User: The target is an HTH cro/C1-type domain-containing protein.

Target sequence: MISYKKLWHVLLDKDLKKKDLIMLAGVSSYTISKLNRGDNVTTDVLQRICKGLDCDLSDIMELVPDEDESTARD

Starting antibody Fv, numbered sequentially along each chain: VH: EVQLVQSGAEVKKPGESLKISCKGSGYDFTRGNIGWVRQMPGKGLEWMGMINVKLGIVYYSEKFKVQVTISADKSISTAYLQWSSLKASDTAMYYCARTRPKFASILFYWGQGTLVTVSS VL: DIVMTQTPLSLSVTPGQPASISCRSSQSLLDSDGDNNLHWYLQKPGQSPQLLIYEASNRFSGVPDRFSGSGSGTDFTLKISRVEAEDVGVYYCMQTLQKPFTFGQGTKVEIK

The predicted pose of the binder on its target:
């Protein structure tokens, strides 16, 4: 699954709030909610975020183990 | 020092076009947004919209969306407010103002204003 | 649209006395980051608006400490502890929680 936890770290490092992303990257508050939940967003949204923050896709997202995989170990 | 310098006062007739400008200096013009605020004679302040200069994305108040065009030319650090056909009711003072990357919606620094007078 | 209501609309103050301006919003301005998206501006006669207070209580650079902001949610107050002649003008509250961003009607402050 894809995690956007790195995005929040980038915002923190740049002294930015999640609400600033709305006006810096042209995303909606609904899109912020989706990112908070780890829901899918379009590659267009990801591109605008990276351009707005002057970073690359690898700075804002990463592949992590699926929740089912973690549960199956138990 | 941060400055926003607006183009000079305009006297126009109904039906004419107009493009007024807001030139930024003393900072990276692409960092943050430029907003436009209208003040009709003797009235309060109205937010018209805002442009993200870096991405070219414009956020309009629905009231003004079909009335004006907001744009920018980042190569000359200038934002614009434009009418294709002025009405007498467009007579007002128009301010530009800038935000910061942090607080991307807060209007920190304001231009001196451009008085637009539209009369027969 | 979020409606911003200021009271009073006009205020006459003896120099050196305190002044207080109220701003109420039609819905809460508190966001998920815990910030109030309410700002105060002063427009002195013949001048552009200038920022005084941002996010309810933060004084902008160069603003005298006699200006203070307080409140949360829907009710906000701007206080001037000791009004001076240079404080004359129209004070506006503004919300930036959601588009379109909206201002209060303004409060005209005069010296009597």
């Amino acid at each position: 699954m894809i995690s956007y936890k790195k995005l929040w770290h980038v915002l923190l490092d740049k002294d930015l709030k999640k609400k600033d992303l709305i006006m810096l990257a042209g995303v909606s508050s609904y899109t912020i909610s989706k990112l908070n939940r780890g829901d899918n967003v379009t590659t267009d949204v990801l591109q605008r975020i990276c351009k707005g923050l002057d970073c690359d896709l690898s700075d804002i997202m990463e592949l992590v183990p699926d929740e089912d995989e973690s549960t199956a170990r138990d | 020092e941060v400055q926003l310098v607006q183009s000079g006062a305009e006297v126009k007739k109904p039906g004419e076009s107009l493009k007024i400008s807001c030139k930024g200096s003393g900072y990276d013009f692409t960092r943050g947004n430029i907003g436009w605020v209208r003040q009709m004679p003797g009235k309060g302040l109205e937010w018209m919209g805002m442009i993200n200069v870096k991405l070219g994305i414009v956020y309009y108040s629905e009231k003004f969306k079909v009335q004006v065009t907001i744009s920018a030319d980042k190569s000359i650090s200038t934002a614009y407010l434009q009418w294709s056909s002025l009405k007498a009711s467009d007579t007002a003072m128009y301010y530009c103002a800038r935000t910061r990357p942090k607080f991307a919606s807060i209007l920190f620094y304001w231009g001196q204003g451009t008085l637009v007078t539209v009369s027969s | 649209d979020i409606v911003m209501t200021q009271t009073p609309l006009s205020l006459s103050v003896t120099p050196g006395q305190p002044a207080s301006i109220s701003c109420r919003s039609s819905q809460s301005l508190l966001d998920s980051d815990g910030d109030n998206n309410l700002h105060w501006y002063l427009q002195k006669p013949g001048q552009s608006p200038q920022l005084l207070i941002y996010e309810a209580s933060n004084r902008f650079s160069g603003v005298p400490d006699r200006f203070s902001g307080s409140g949360s949610g829907t009710d906000f107050t701007l206080k001037i502890s000791r009004v001076e002649a240079e404080d004359v003008g129209v004070y506006y509250c503004m919300q930036t929680l959601q588009k379109p961003f909206t201002f209060g009607q303004g409060t005209k402050v005069e010296i009597k």

Model: All structures and effects on binding described here are computed predictions, not measurements.

User: What does I57L in CDR-H2 of VH do?

Model: It is predicted to be harmless but no help. VH Ile57 only grazes the target's Ala25, Gly26 and Arg48, and its isomer leucine does the same. The starting design remains the incumbent, the best so far, on which each step builds.

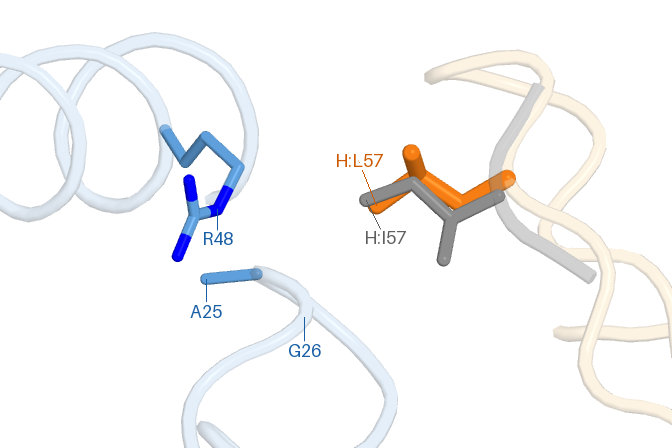
VH I57L beside target Ala25, Gly26 and Arg48, with the old side chain gray, the new one orange and target residues blue. These views use one predicted model apiece and draw its polar contacts as dashes; the description keeps to bonds found in a majority of the models.

User: And D33G in CDR-L1 of VL?

Model: The modelled interface holds steady, and the substitution is not kept. VL Asp33 rests against target Lys17, whereas glycine makes no lasting contact. VL Glu55 gains a salt bridge to that lysine, which may offset the loss.

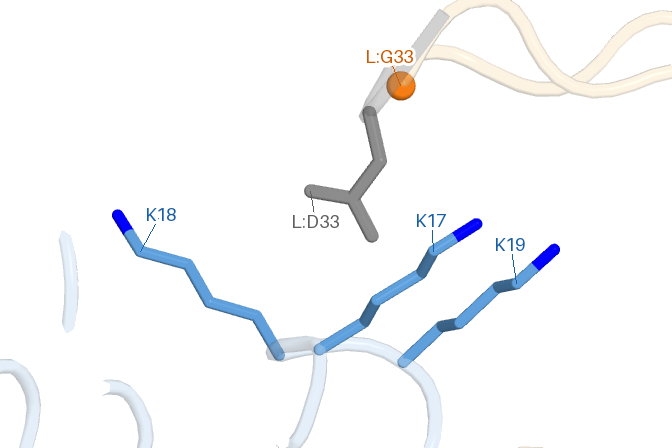
VL D33G with target Lys17, Lys18 and Lys19.

User: What about VH K102L, in CDR-H3?

Model: The modelled interface deteriorates sharply, so the incumbent stays. VH Lys102 lies against target Asp15 and forms a salt bridge with it. Leucine cannot pair with a carboxylate, and with it the Fv has no reliable predicted placement on the target.

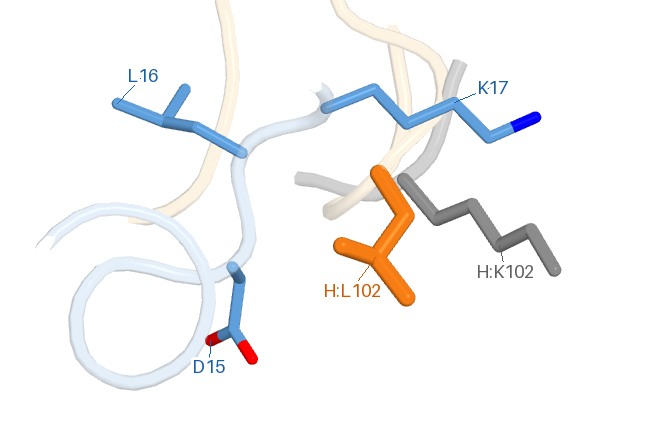
VH K102L near target Asp15, Leu16 and Lys17, with the old binder overlaid on the new pose.

User: How does VH A104K fare in the same loop?

Model: This variant is expected to be a much weaker binder and is dropped. VH Ala104 nestles against target Met23 and Leu24. A long, charged lysine probably fits poorly in that nonpolar spot, though the resulting pose is too uncertain to show its contacts.

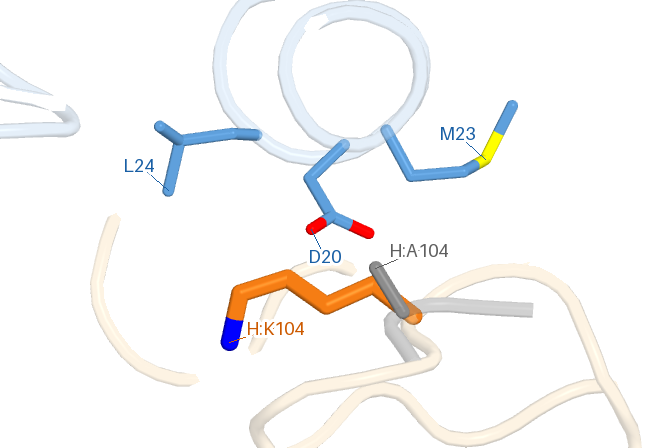
VH A104K with target Asp20, Met23 and Leu24.

User: What happens with VH K102A?

Model: It is predicted to be very harmful, and lysine stays. Alanine cannot form the salt bridge to target Asp15, and again no trustworthy pose emerges. Since small and large nonpolar residues both fail here, the missing polar interaction is a likelier cause than size.

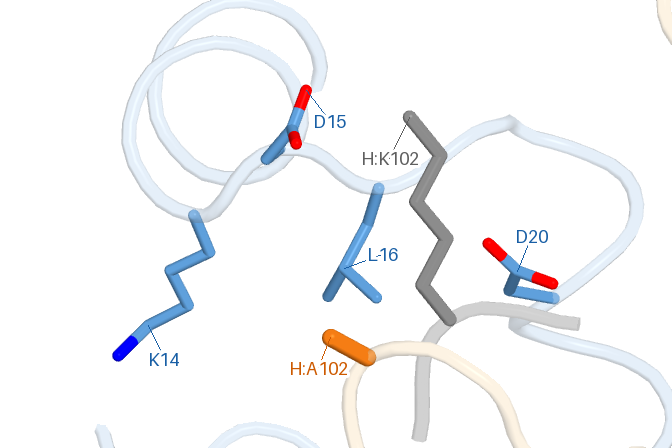
VH K102A with target Lys14, Asp15, Leu16 and Asp20.

User: And VH N33L, in CDR-H1?

Model: The modelled interface improves greatly, making this the new incumbent. VH Asn33 hardly reaches target Met23, but leucine packs against it. Methionine's flexible, largely nonpolar side chain suits a hydrocarbon partner better than an amide, which plausibly explains the gain. VH Lys54 also picks up a hydrogen bond to the backbone of target Gly52.

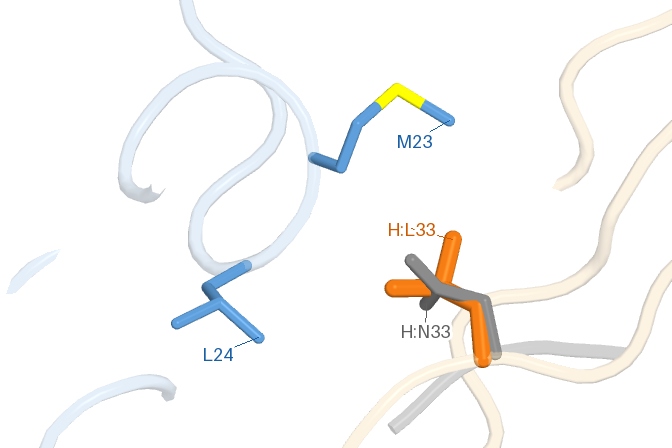
VH N33L with target Met23 and Leu24.

User: What does VH S105M in CDR-H3 do on that background?

Model: The modelled interaction is about as strong as before, so serine stays. VH Ser105 only brushes target Met23, while methionine settles against it. Hydrogen bonds appear between the VH Phe103 backbone and target Asp20, and between VL Asn37 and target Lys19. However, VH Lys54 loses its hydrogen bond and packing with target Gly52, so the changes may cancel.

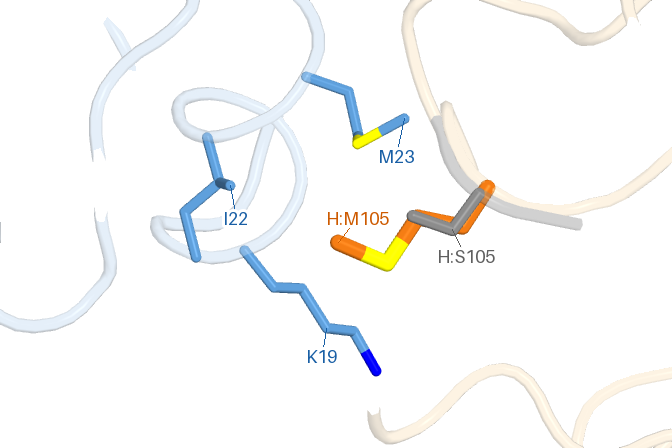
VH S105M with target Lys19, Ile22 and Met23.

User: How about VH P101L, also in CDR-H3?

Model: This step is predicted to be helpful, and it joins N33L in the incumbent. VH Pro101 skims target Leu16, Asp20 and Leu24, whereas leucine makes a firm nonpolar contact with Leu24.

The surroundings shift too. VH Lys102 now leans on target Lys17, the VH Phe103 backbone hydrogen-bonds to target Asp20, and VL Asn37 does so to target Lys19. Meanwhile VH Lys54 loses its hydrogen bond to target Gly52, and VH Ala104 its packing with target Met23. The benefit may come from the added hydrophobic contact, from freeing the loop of proline's constraint, or from both.

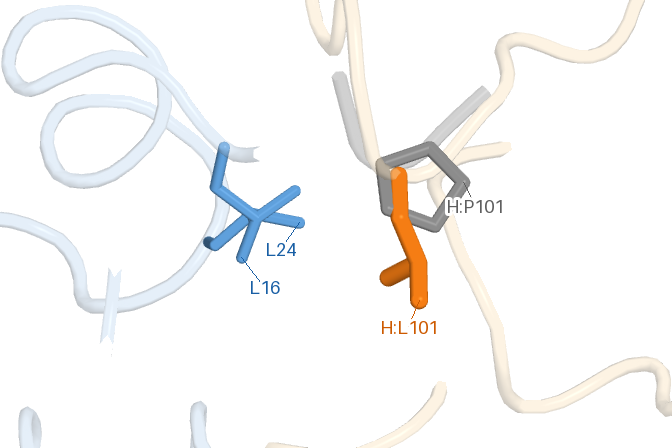
VH P101L with target Leu16 and Leu24.

User: What if VH I57L is tried on this incumbent?

Model: Predicted binding is again essentially unchanged, and isoleucine stays. Either residue makes only glancing contact with target Ala25, Gly26 and Arg48. VH Tyr59 loses a hydrogen bond to the backbone of target Ile22, at no evident cost.

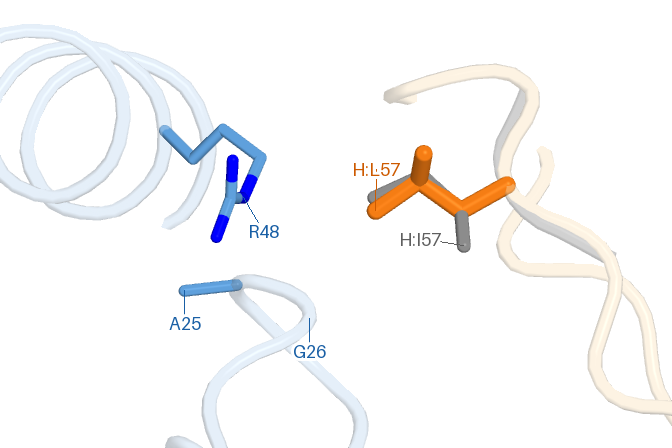
VH I57L with target Ala25, Gly26 and Arg48.

User: And VH Y59I, in CDR-H2?

Model: The modelled interaction gets weaker, so tyrosine is retained. VH Tyr59 hydrogen-bonds to the target backbone at Ile22, Met23 and Gly26, and lies against Met23 and Gly26. Isoleucine keeps only the Met23 packing. Other contacts come and go: VH Met50 parts from target Met23, for example, while VH Ala104 regains it. The likely cost is the loss of tyrosine's reach and hydroxyl group.

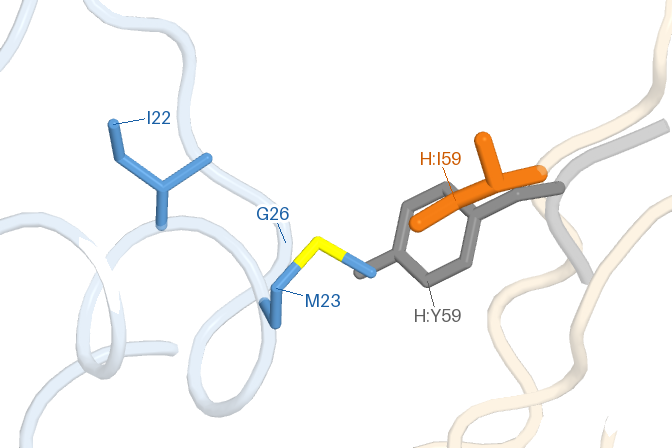
VH Y59I with target Ile22, Met23 and Gly26.

User: What comes of VH S105G?

Model: A much weaker binder is expected, and the incumbent stands. Serine's faint contact with target Met23 disappears. Packing is also lost between VH Leu55 and target Gly52, VH Tyr59 and target Gly26, and VH Lys102 and target Lys17, although VL Asp33 gains contact with that lysine. Serine's own contact cannot explain so large an effect. Since methionine is tolerated here, glycine may make the loop too flexible.

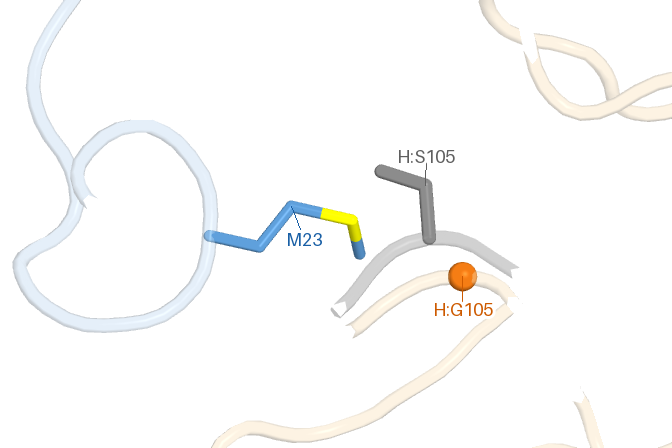
VH S105G with target Met23.

User: How does VL F101H, in CDR-L3, turn out?

Model: It is predicted to be harmless, but brings no gain and is not carried forward. VL Phe101 sits against target Met23, while the more polar histidine finds no stable target contact. This particular contact with Met23 therefore seems dispensable.

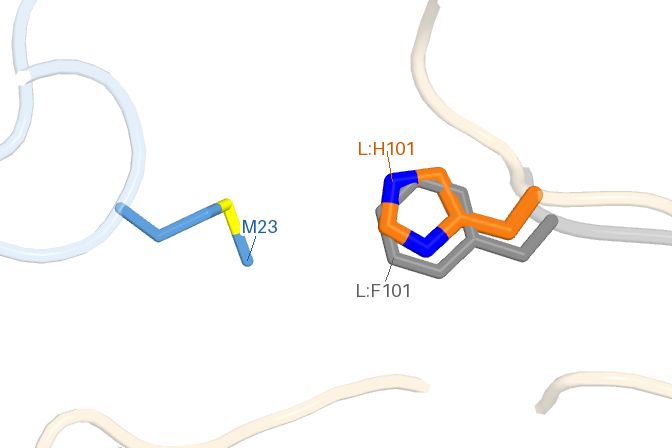
VL F101H with target Met23.

User: What about VH K54H, in CDR-H2?

Model: The modelled interface neither improves nor deteriorates, so lysine stays. VH Lys54 forms a salt bridge with target Asp54. Histidine hydrogen-bonds to that aspartate instead, and also to the backbone of target Lys51, while resting on target Gly52. Together these appear to make up for the salt bridge.

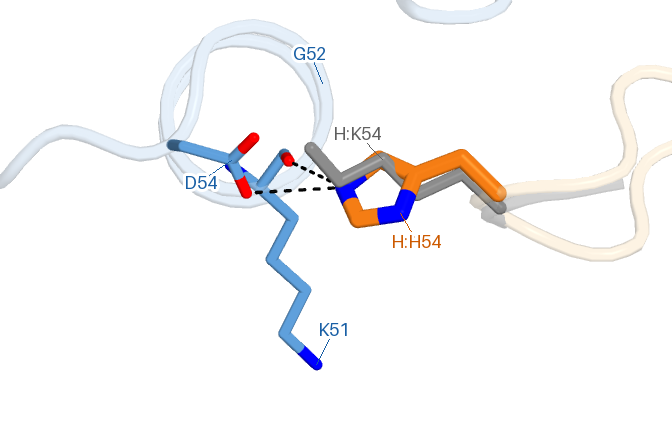
VH K54H with target Lys51, Gly52 and Asp54.

User: And VH K102D?

Model: The modelled interaction gets far weaker, and the substitution is rejected. VH Lys102 lies along target Asp15 and Lys17 and pairs with the charge of Asp15, whereas aspartate scarcely meets target Asp15, Leu16 and Asp20. The VH Phe103 backbone bond to target Asp20 and the VL Glu55 salt bridge to target Lys17 both go, though VL Asp31 and Asp33 gain packing with target lysines. Repulsion from the target's nearby carboxylates is a reasonable explanation.

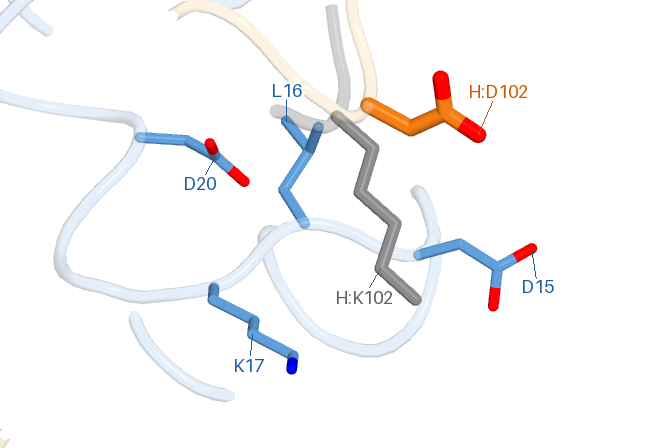
VH K102D with target Asp15, Leu16, Lys17 and Asp20.

User: What does VH K54Q do?

Model: It is predicted to be harmful, leaving the incumbent in place. Glutamine touches target Lys51 and hydrogen-bonds to its backbone, but the link to target Asp54 is gone, and VH Leu55 loses its packing with target Gly52. Lysine and histidine both engage that aspartate, which suggests that reaching it matters, whether by salt bridge or hydrogen bond.

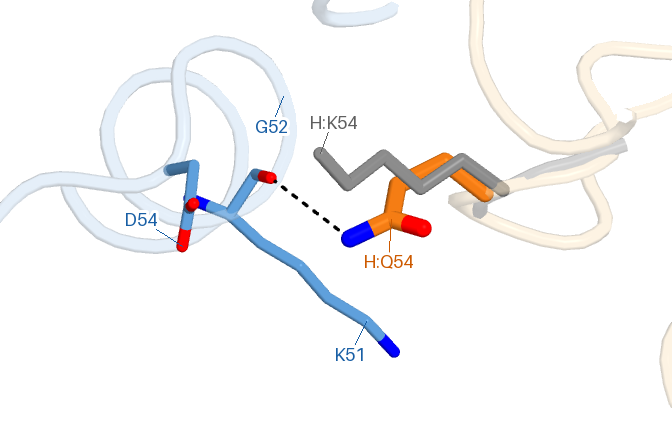
VH K54Q with target Lys51, Gly52 and Asp54.

User: How does VH K102N fare?

Model: The modelled interface deteriorates, so lysine is kept. Asparagine offers target Asp15 a hydrogen bond in place of lysine's salt bridge and packing. VL Asp33 gains contact with target Lys17, but VL Glu55 loses its salt bridge there, and VH Phe103 its backbone bond to target Asp20. Keeping a polar link to Asp15 may be why the penalty is milder than with leucine, alanine or aspartate.

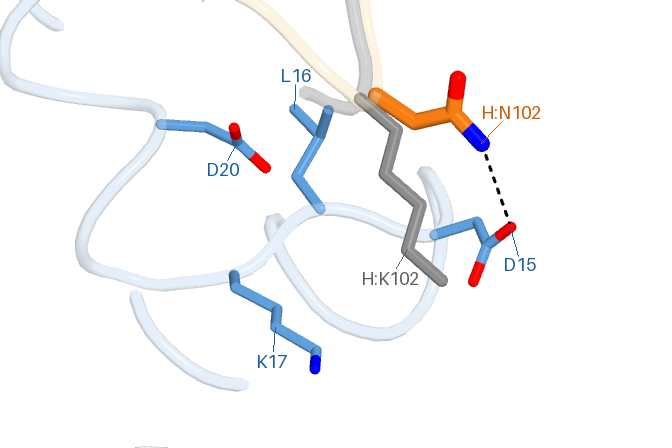
VH K102N with target Asp15, Leu16, Lys17 and Asp20.

User: Which design is best overall?

Model: The incumbent carrying VH N33L and VH P101L, with VL unchanged. It is expected to be a much stronger binder than the starting Fv, and its interface is predicted with confidence.

Final sequence: VH: EVQLVQSGAEVKKPGESLKISCKGSGYDFTRGLIGWVRQMPGKGLEWMGMINVKLGIVYYSEKFKVQVTISADKSISTAYLQWSSLKASDTAMYYCARTRLKFASILFYWGQGTLVTVSS VL: DIVMTQTPLSLSVTPGQPASISCRSSQSLLDSDGDNNLHWYLQKPGQSPQLLIYEASNRFSGVPDRFSGSGSGTDFTLKISRVEAEDVGVYYCMQTLQKPFTFGQGTKVEIK

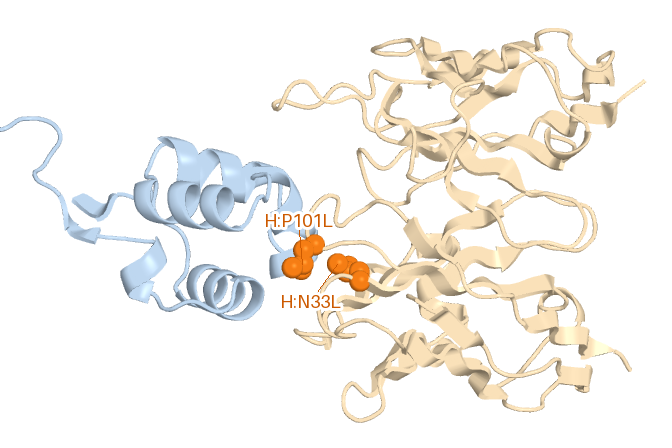
The whole final complex, with the target pale blue, the binder pale orange and the side chains of VH N33L and P101L as orange spheres.

User: What does this target want from a binder?

Model: The predictions favor nonpolar side chains around target Met23 and Leu24: leucine at VH 33 and VH 101, with a small alanine at VH 104. Not every contact there counts, since adding one at VH 105 or removing one at VL 101 changes little.

Around that patch, they favor lysine at VH 102 for target Asp15, lysine or histidine at VH 54 for target Asp54, and tyrosine at VH 59 for the target backbone. The final model also has VH Asn52 bonding to the backbone of target Met23 and Leu24, and VL Asp31, Asp35 and Glu55 forming an acidic cluster at target Lys17 and Lys19, though no step substitutes these residues.

The predictions argue against nonpolar or acidic residues at VH 102, and less strongly against asparagine there. They also disfavor lysine at VH 104, glycine at VH 105, isoleucine at VH 59 and glutamine at VH 54.